# Fitting a minibinder to a DinB-like domain

A phenylalanine projects from a helix of the target, a DinB-like domain-containing protein from Paenibacillaceae. With the neighboring leucines it forms a greasy patch, bordered by positively charged arginines and a lysine. A 68-residue helical minibinder is modelled against this surface.

Target sequence: MGESKFFTQFRELRNQTIAWADTTPRDIIDIVPEGMNNSIRWNLGHILVAWDNGIFPKISEHRRVPQSYYDLFRKGTSPYTWTEEPPSYIEIVSRLQAQTEEIILASDGKLNDPIAESFLRVKFVRGMFLFHLREEQHHLDCMKRIRKAALKATSA

Starting binder: SSSDTPEERRVYRRLLATVRRYLPGRSEAAKQEIARDYLDLYYAFKKAGAVRNLDEMIAFAEEVLRGE

Structure prediction before any mutation:
Amino acid sequence: MGESKFFTQFRELRNQTIAWADTTPRDIIDIVPEGMNNSIRWNLGHILVAWDNGIFPKISEHRRVPQSYYDLFRKGTSPYTWTEEPPSYIEIVSRLQAQTEEIILASDGKLNDPIAESFLRVKFVRGMFLFHLREEQHHLDCMKRIRKAALKATSA
Amino acid sequence: SSSDTPEERRVYRRLLATVRRYLPGRSEAAKQEIARDYLDLYYAFKKAGAVRNLDEMIAFAEEVLRGE
């Protein structure tokens, strides 16, 4: 399978994430529904930092997303751990949109390379791509459940 | 390596069967290499909570291998 199919799948998924985010009411983006652990804004920030850290260090490049995003959105954080105001929803979505071609440009020709920084049992850059495609889909599905729950709570 | 366990051999065989079904025109060596990539990814996904079981991993692999 050539690199273009991985990049097409990434573009398609990221477009879905952004389209979904664009339709979400701003007044619910920080709601953590009962029985859930995070919010829509957190999940979008997490997708951004997860891809940033998942690809660039694995191809011997520096991370592109600011450290402040990592402090708010990396694995192990949630809205309950925030000690500062998160970036605006518009800024996060804008960074997600720009990230698509930044990752593709940096990765082009490298998907068959060994990863430069170890991650679990993954061996090649293409494996990091597949890992984060699945992770983004998972977080998109989580956000859909959060929106459904938050809209029900606010409409009562 | 950790791929020598009986469970991992069963998982590998299922992943290889999936690769063979979707990429019949590839060499056997290429199919085996791809199936090993999916084996390593399966355990990474389980550790991360991204899949719960092999059936979910197979569904993911099928989606990718179709080019969807």
């Amino acid at each position: 399978m050539g690199e273009s199919k991985f990049f097409t799948q990434f573009r398609e998924l990221r477009n879905q994430t952004i389209a979904w985010a664009d339709t979400t009411p701003r007044d619910i983006i920080d709601i953590v529904p009962e029985g859930m652990n995070n919010s829509i804004r957190w999940n979008l920030g997490h997708i951004l930092v997860a891809w940033d850290n998942g690809i660039f260090p694995k191809i011997s490049e520096h991370r592109r997303v600011p450290q402040s995003y990592y402090d708010l959105f990396r694995k192990g954080t949630s809205p309950y751990t925030w000690t500062e105001e998160p970036p605006s929803y518009i800024e996060i979505v804008s960074r997600l949109q720009a990230q698509t071609e930044e990752i593709i440009l940096a990765s082009d020709g490298k998907l068959n390379d060994p990863i430069a920084e170890s991650f679990l049992r993954v061996k090649f850059v293409r494996g990091m791509f597949l890992f984060h495609l699945r992770e983004e889909q998972h977080h998109l599905d989580c956000m859909k459940r959060i929106r459904k729950a938050a809209l029900k709570a606010t409409s009562a | 390596s950790s791929s020598d366990t009986p469970e991992e051999r069963r998982v590998y065989r299922r992943l290889l069967a999936t690769v063979r079904r979707y990429l019949p025109g590839r060499s056997e060596a290429a199919k085996q290499e791809i199936a090993r990539d999916y084996l390593d990814l399966y355990y990474a996904f389980k550790k991360a909570g991204a899949v719960r079981n092999l059936d979910e991993m197979i569904a993911f692999a099928e989606e990718v291998l179709r080019g969807e």

All structures here are computed rather than measured, as is every verdict on whether a replacement strengthens, weakens or maintains binding. Each design is built from and compared with the baseline, the best design up to that point.

## The aromatic center and its charged border

The first design makes the replacement Phe45→Tyr in the binder's second helix, and it is predicted to destabilize the complex severely. Phe45 rests against the target's Phe131 and Arg134, while the tyrosine version has no reliable placement on the target. The only addition is a hydroxyl, which may lack room or a hydrogen-bonding partner here.

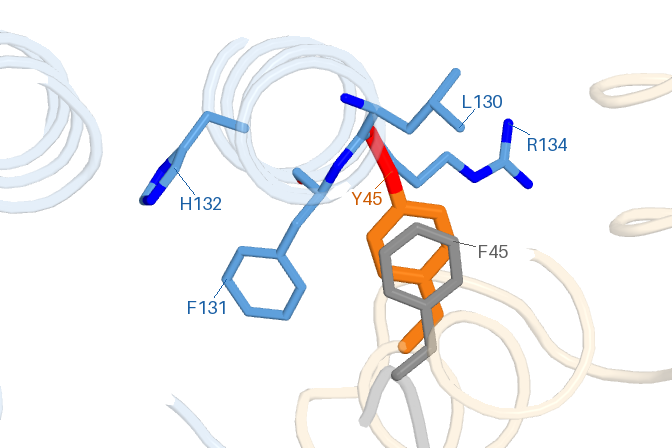
Phe45→Tyr, with the old side chain in gray, the new one in orange, and target residues including Phe131 and Arg134 in blue. Throughout, dashed lines are the polar contacts of just the one model drawn; the text goes by what most predictions agree on, which may be fewer bonds.

Asp40→Trp, on the same helix, is expected to give a much weaker binder. Asp40 lies against target Arg121 and forms salt bridges with both it and Lys123. No convincing complex emerges with tryptophan, plausibly because it removes the negative charge and adds a bulky ring beside the target's loop.

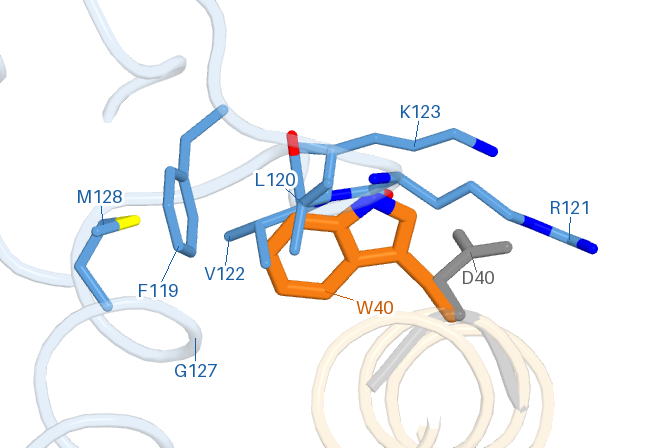
Asp40→Trp, overlaid on the earlier design's pose, near target Leu120, Arg121 and Lys123.

In the first helix, Glu8→Tyr is predicted to be damaging. Glu8 also pairs with the target's Arg121, and with tyrosine the binding geometry becomes uncertain. An aromatic ring can stack on arginine, but here that seems a poor substitute for an opposite charge.

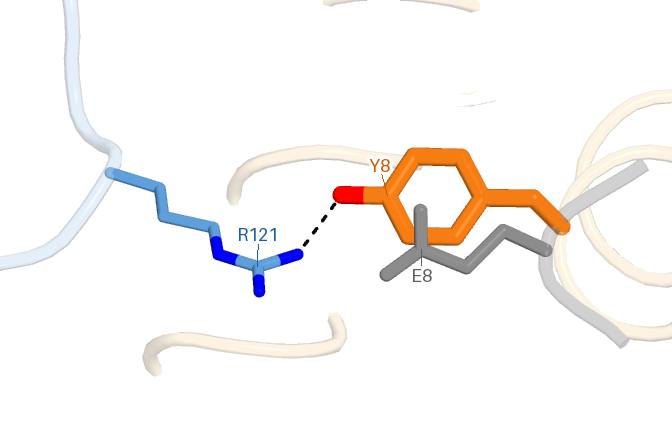
Glu8→Tyr beside target Arg121.

Back in the second helix, Phe45→Glu is predicted to be highly damaging. Glutamate might in principle pair with target Arg134, but it gives up the ring that meets Phe131, and no dependable pose results. Together with the tyrosine design, this suggests that the spot prefers a wholly nonpolar side chain.

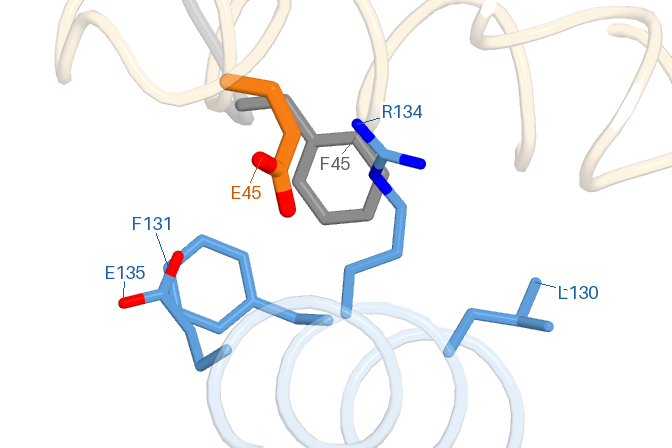
Phe45→Glu among target Leu130, Phe131, Arg134 and Glu135.

## Along the polar rim

Arg26→Leu, in the loop before the binder's second helix, is expected to produce a weaker binder. Arg26 only grazes the target's Met1, yet the leucine design cannot be placed with confidence. So faint a contact does not explain the result.

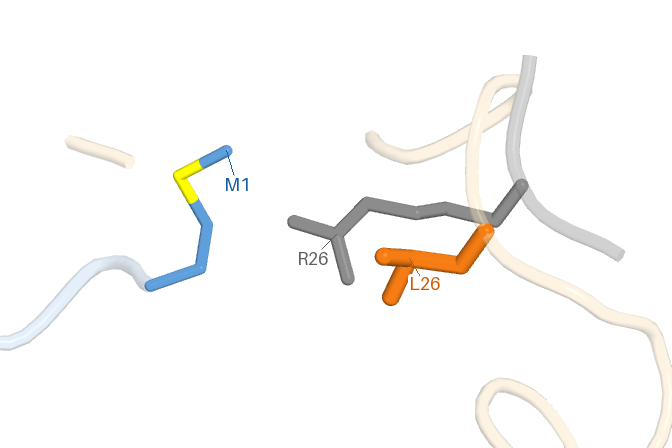
Arg26→Leu near target Met1.

The second-helix replacement Asp37→Trp is predicted to destabilize the complex greatly. Asp37 forms a salt bridge with target Arg126, which a large neutral ring cannot reproduce. How this variant would sit on the target is unresolved.

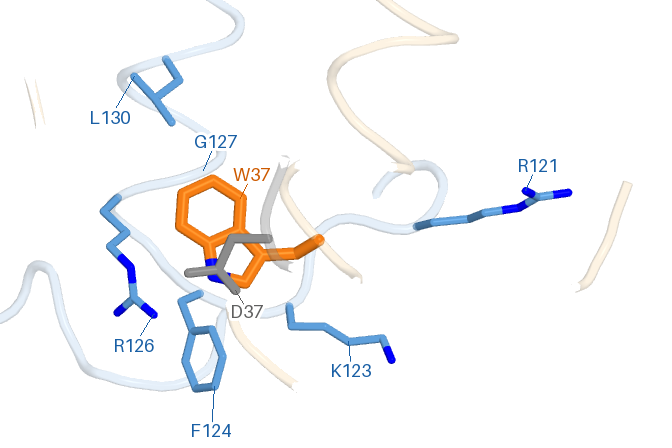
Asp37→Trp with target residues including Phe124, Arg126 and Leu130.

With Asp37→Pro, the design is expected to be a far weaker binder. It too lacks a trustworthy pose. Proline can disrupt a helix, but the loss it shares with tryptophan is the charge facing target Arg126, which is the simplest reading of both results.

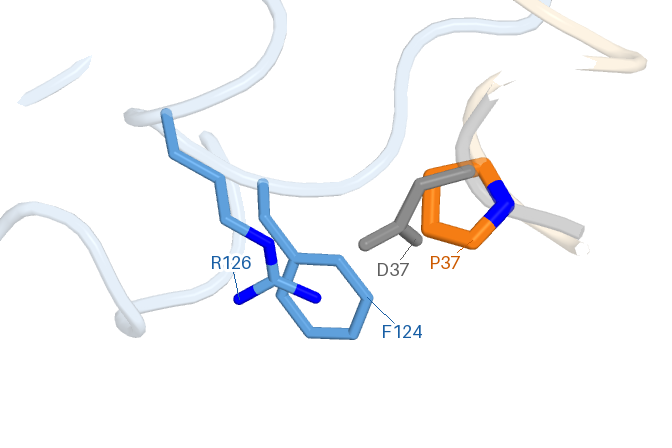
Asp37→Pro, superimposed on the earlier design's pose, beside target Phe124 and Arg126.

One helical turn along, Asp40→Gln is predicted to be damaging. Glutamine can form hydrogen bonds but cannot replace the salt bridges to target Arg121 and Lys123, and its modelled complex is uncertain. The penalty is milder than with tryptophan, suggesting that both charge and size matter. The starting binder is still the baseline.

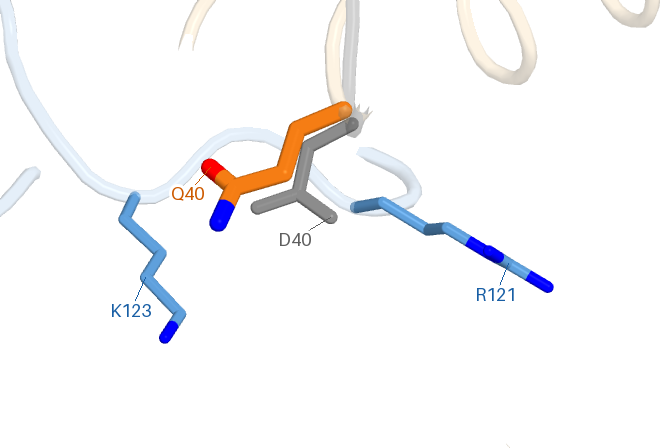
Asp40→Gln next to target Arg121 and Lys123.

## Along the target's helix

Ala50→Met, in the loop between the binder's second and third helices, is predicted to stabilize the complex substantially. Ala50 offers only a backbone hydrogen bond to target Arg134. Methionine keeps that bond and extends along Arg134, Glu135 and His138. These residues are polar, but their carbon stems and ring face offer surface that a longer nonpolar side chain can cover, which probably accounts for the gain. This design becomes the baseline.

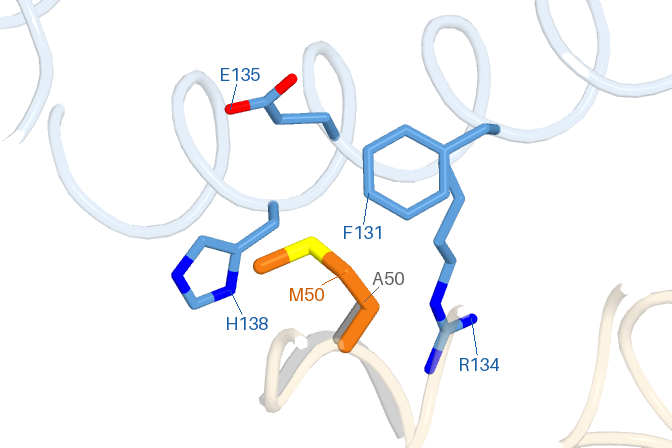
Ala50→Met with target Phe131, Arg134, Glu135 and His138.

At the same position, Met50→Leu is expected to make a stronger binder still. Leucine retains methionine's contacts and the backbone hydrogen bond, and it also reaches target Phe131. Its branched shape appears to connect the loop to the central hydrophobic patch. Leu50 is carried forward in the new baseline.

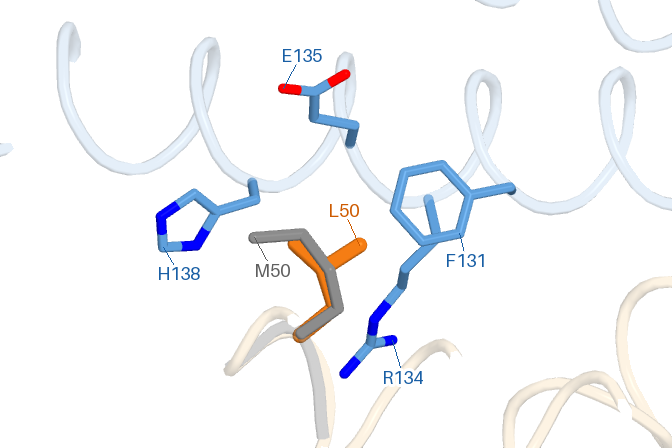
Met50→Leu beside target Phe131, Arg134, Glu135 and His138.

Tyr38→Phe, in the second helix, is predicted to be tolerated, with essentially no change in binding. Tyrosine sits against target Leu130, whereas phenylalanine just brushes it. A baseline contact between binder Glu68 and target Lys5 also disappears. Neither that contact nor the hydroxyl seems to count for much, and with nothing gained, the baseline keeps Tyr38.

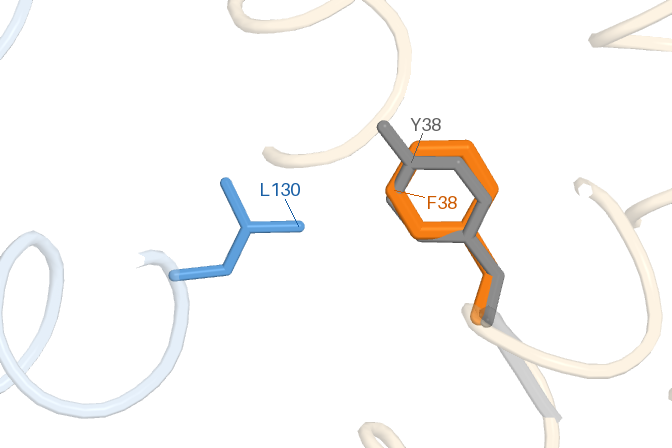
Tyr38→Phe next to target Leu130.

The loop replacement Leu50→His is predicted to destabilize the complex sharply. Histidine touches the same target residues as leucine, keeps the backbone bond to Arg134 and even adds a hydrogen bond to Glu135. Binder Glu68 loses its contact with target Lys5, but that also happens with Tyr38→Phe at no evident cost.

The contacts alone therefore do not explain the drop. One possibility is that taking a polar ring out of water costs more than the new hydrogen bond repays. Leu50 stays.

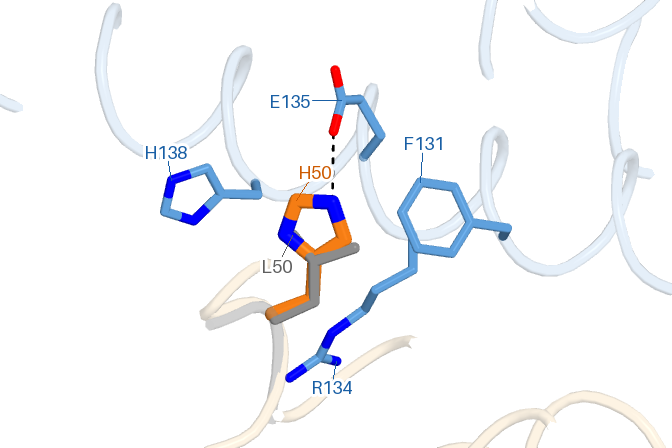
Leu50→His among target Phe131, Arg134, Glu135 and His138.

## The target's loop and amino terminus

In the second helix, Asp40→Ala is expected to yield a weaker binder. Alanine still touches target Arg121, but the salt bridges to Arg121 and Lys123 are gone. The effects spread: binder Tyr43 parts from target Arg121, binder Ala44 from target Leu120, and binder Val64 loses its backbone hydrogen bond to target Gln9. A new contact between binder Asp37 and target Phe124 does not compensate. Large, polar and small neutral residues all fall short at position 40, which points to aspartate's charge.

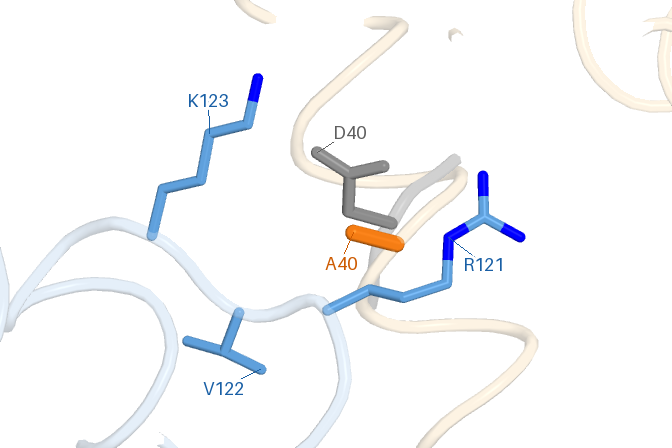
Asp40→Ala facing target Arg121, Val122 and Lys123.

At the binder's carboxyl terminus, Glu68→Ala is predicted to be neutral. Both side chains lean on target Lys5. Glutamate makes no salt bridge with that lysine in the model, which may be why its charge is dispensable. The baseline is unchanged.

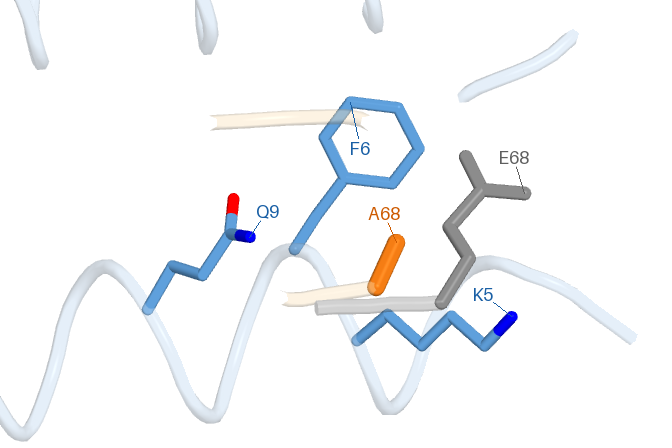
Glu68→Ala near target Lys5, Phe6 and Gln9.

Glu33→Asp, in the second helix, is expected to leave binding about the same. Glu33 only skims target Arg126, and the shorter aspartate has no lasting contact with the target. Elsewhere, binder Glu68 picks up a contact with target Met1. Position 33 appears peripheral, and the replacement is not kept.

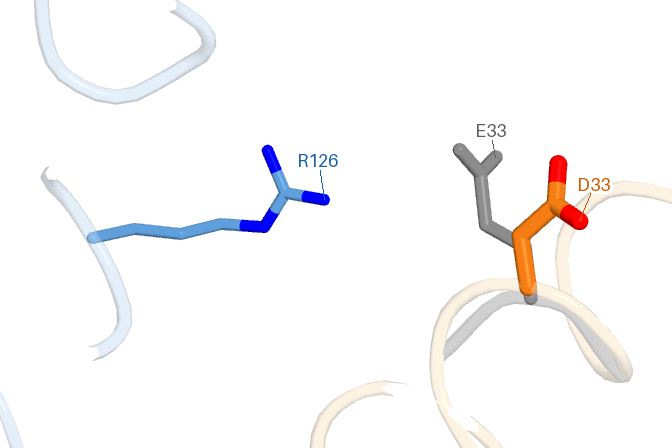
Glu33→Asp near target Arg126.

Leu39→His, also in the second helix, is predicted to be very damaging. Leu39 hardly reaches target Arg121, and histidine makes no consistent target contact, yet the binder shifts position. Its Asp40 no longer nestles against target Arg121, its Leu41 leaves target Phe131, and its Leu50 loses its packing against target Arg134. Leucine may support the binder's own fold, holding those other side chains in place. The replacement is dropped.

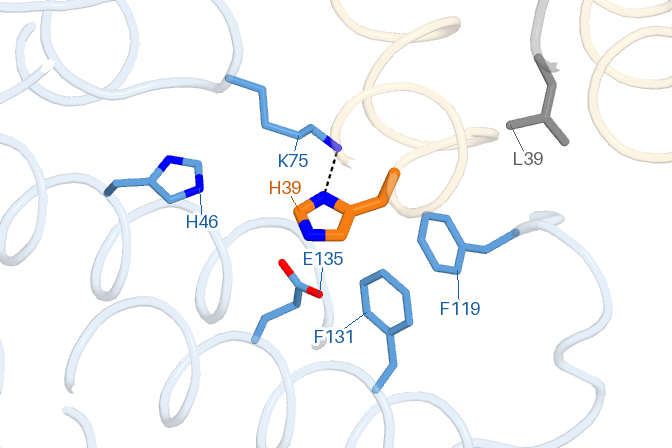
Leu39→His, with the old binder overlaid on the new pose and target residues including Phe119, Phe131 and Glu135.

## The whole interface

The best design overall differs from the start only by Ala50→Leu, reached by way of methionine. It is expected to be a much stronger binder, and its interface is modelled with confidence.

Final binder: SSSDTPEERRVYRRLLATVRRYLPGRSEAAKQEIARDYLDLYYAFKKAGLVRNLDEMIAFAEEVLRGE

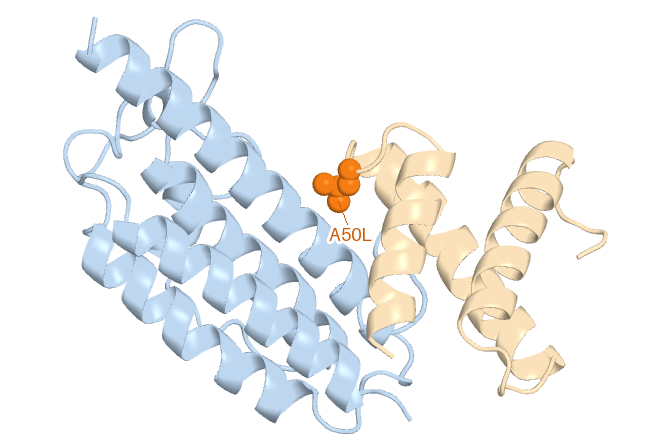
The final complex, with the target in pale blue, the binder in pale orange and the Ala50→Leu side chain as orange spheres.

The predictions favor a nonpolar center over the target's Leu130 and Phe131, supplied by binder Leu41, Ala44, Phe45, Ala48, Phe60 and Val64. Of these, only Phe45 is tested, and it accepts neither tyrosine nor glutamate. At binder position 50 they favor a sizeable hydrophobic side chain, best of those tried a leucine, that spans target Phe131, Arg134, Glu135 and His138 while preserving the backbone hydrogen bond.

Around that center, they favor acids opposite the target's basic residues: binder Glu8 for Arg121, Asp37 for Arg126, and Asp40 for Arg121 and Lys123. Binder Glu56 pairs similarly with target Arg134, though it is never varied. Binder positions 33, 38 and 68 allow some freedom.

The changes they disfavor are neutralizing the tested salt bridges, putting polar groups at binder positions 45 or 50, and altering the character of binder Arg26 or Leu39, which appear to matter despite scarcely meeting the target.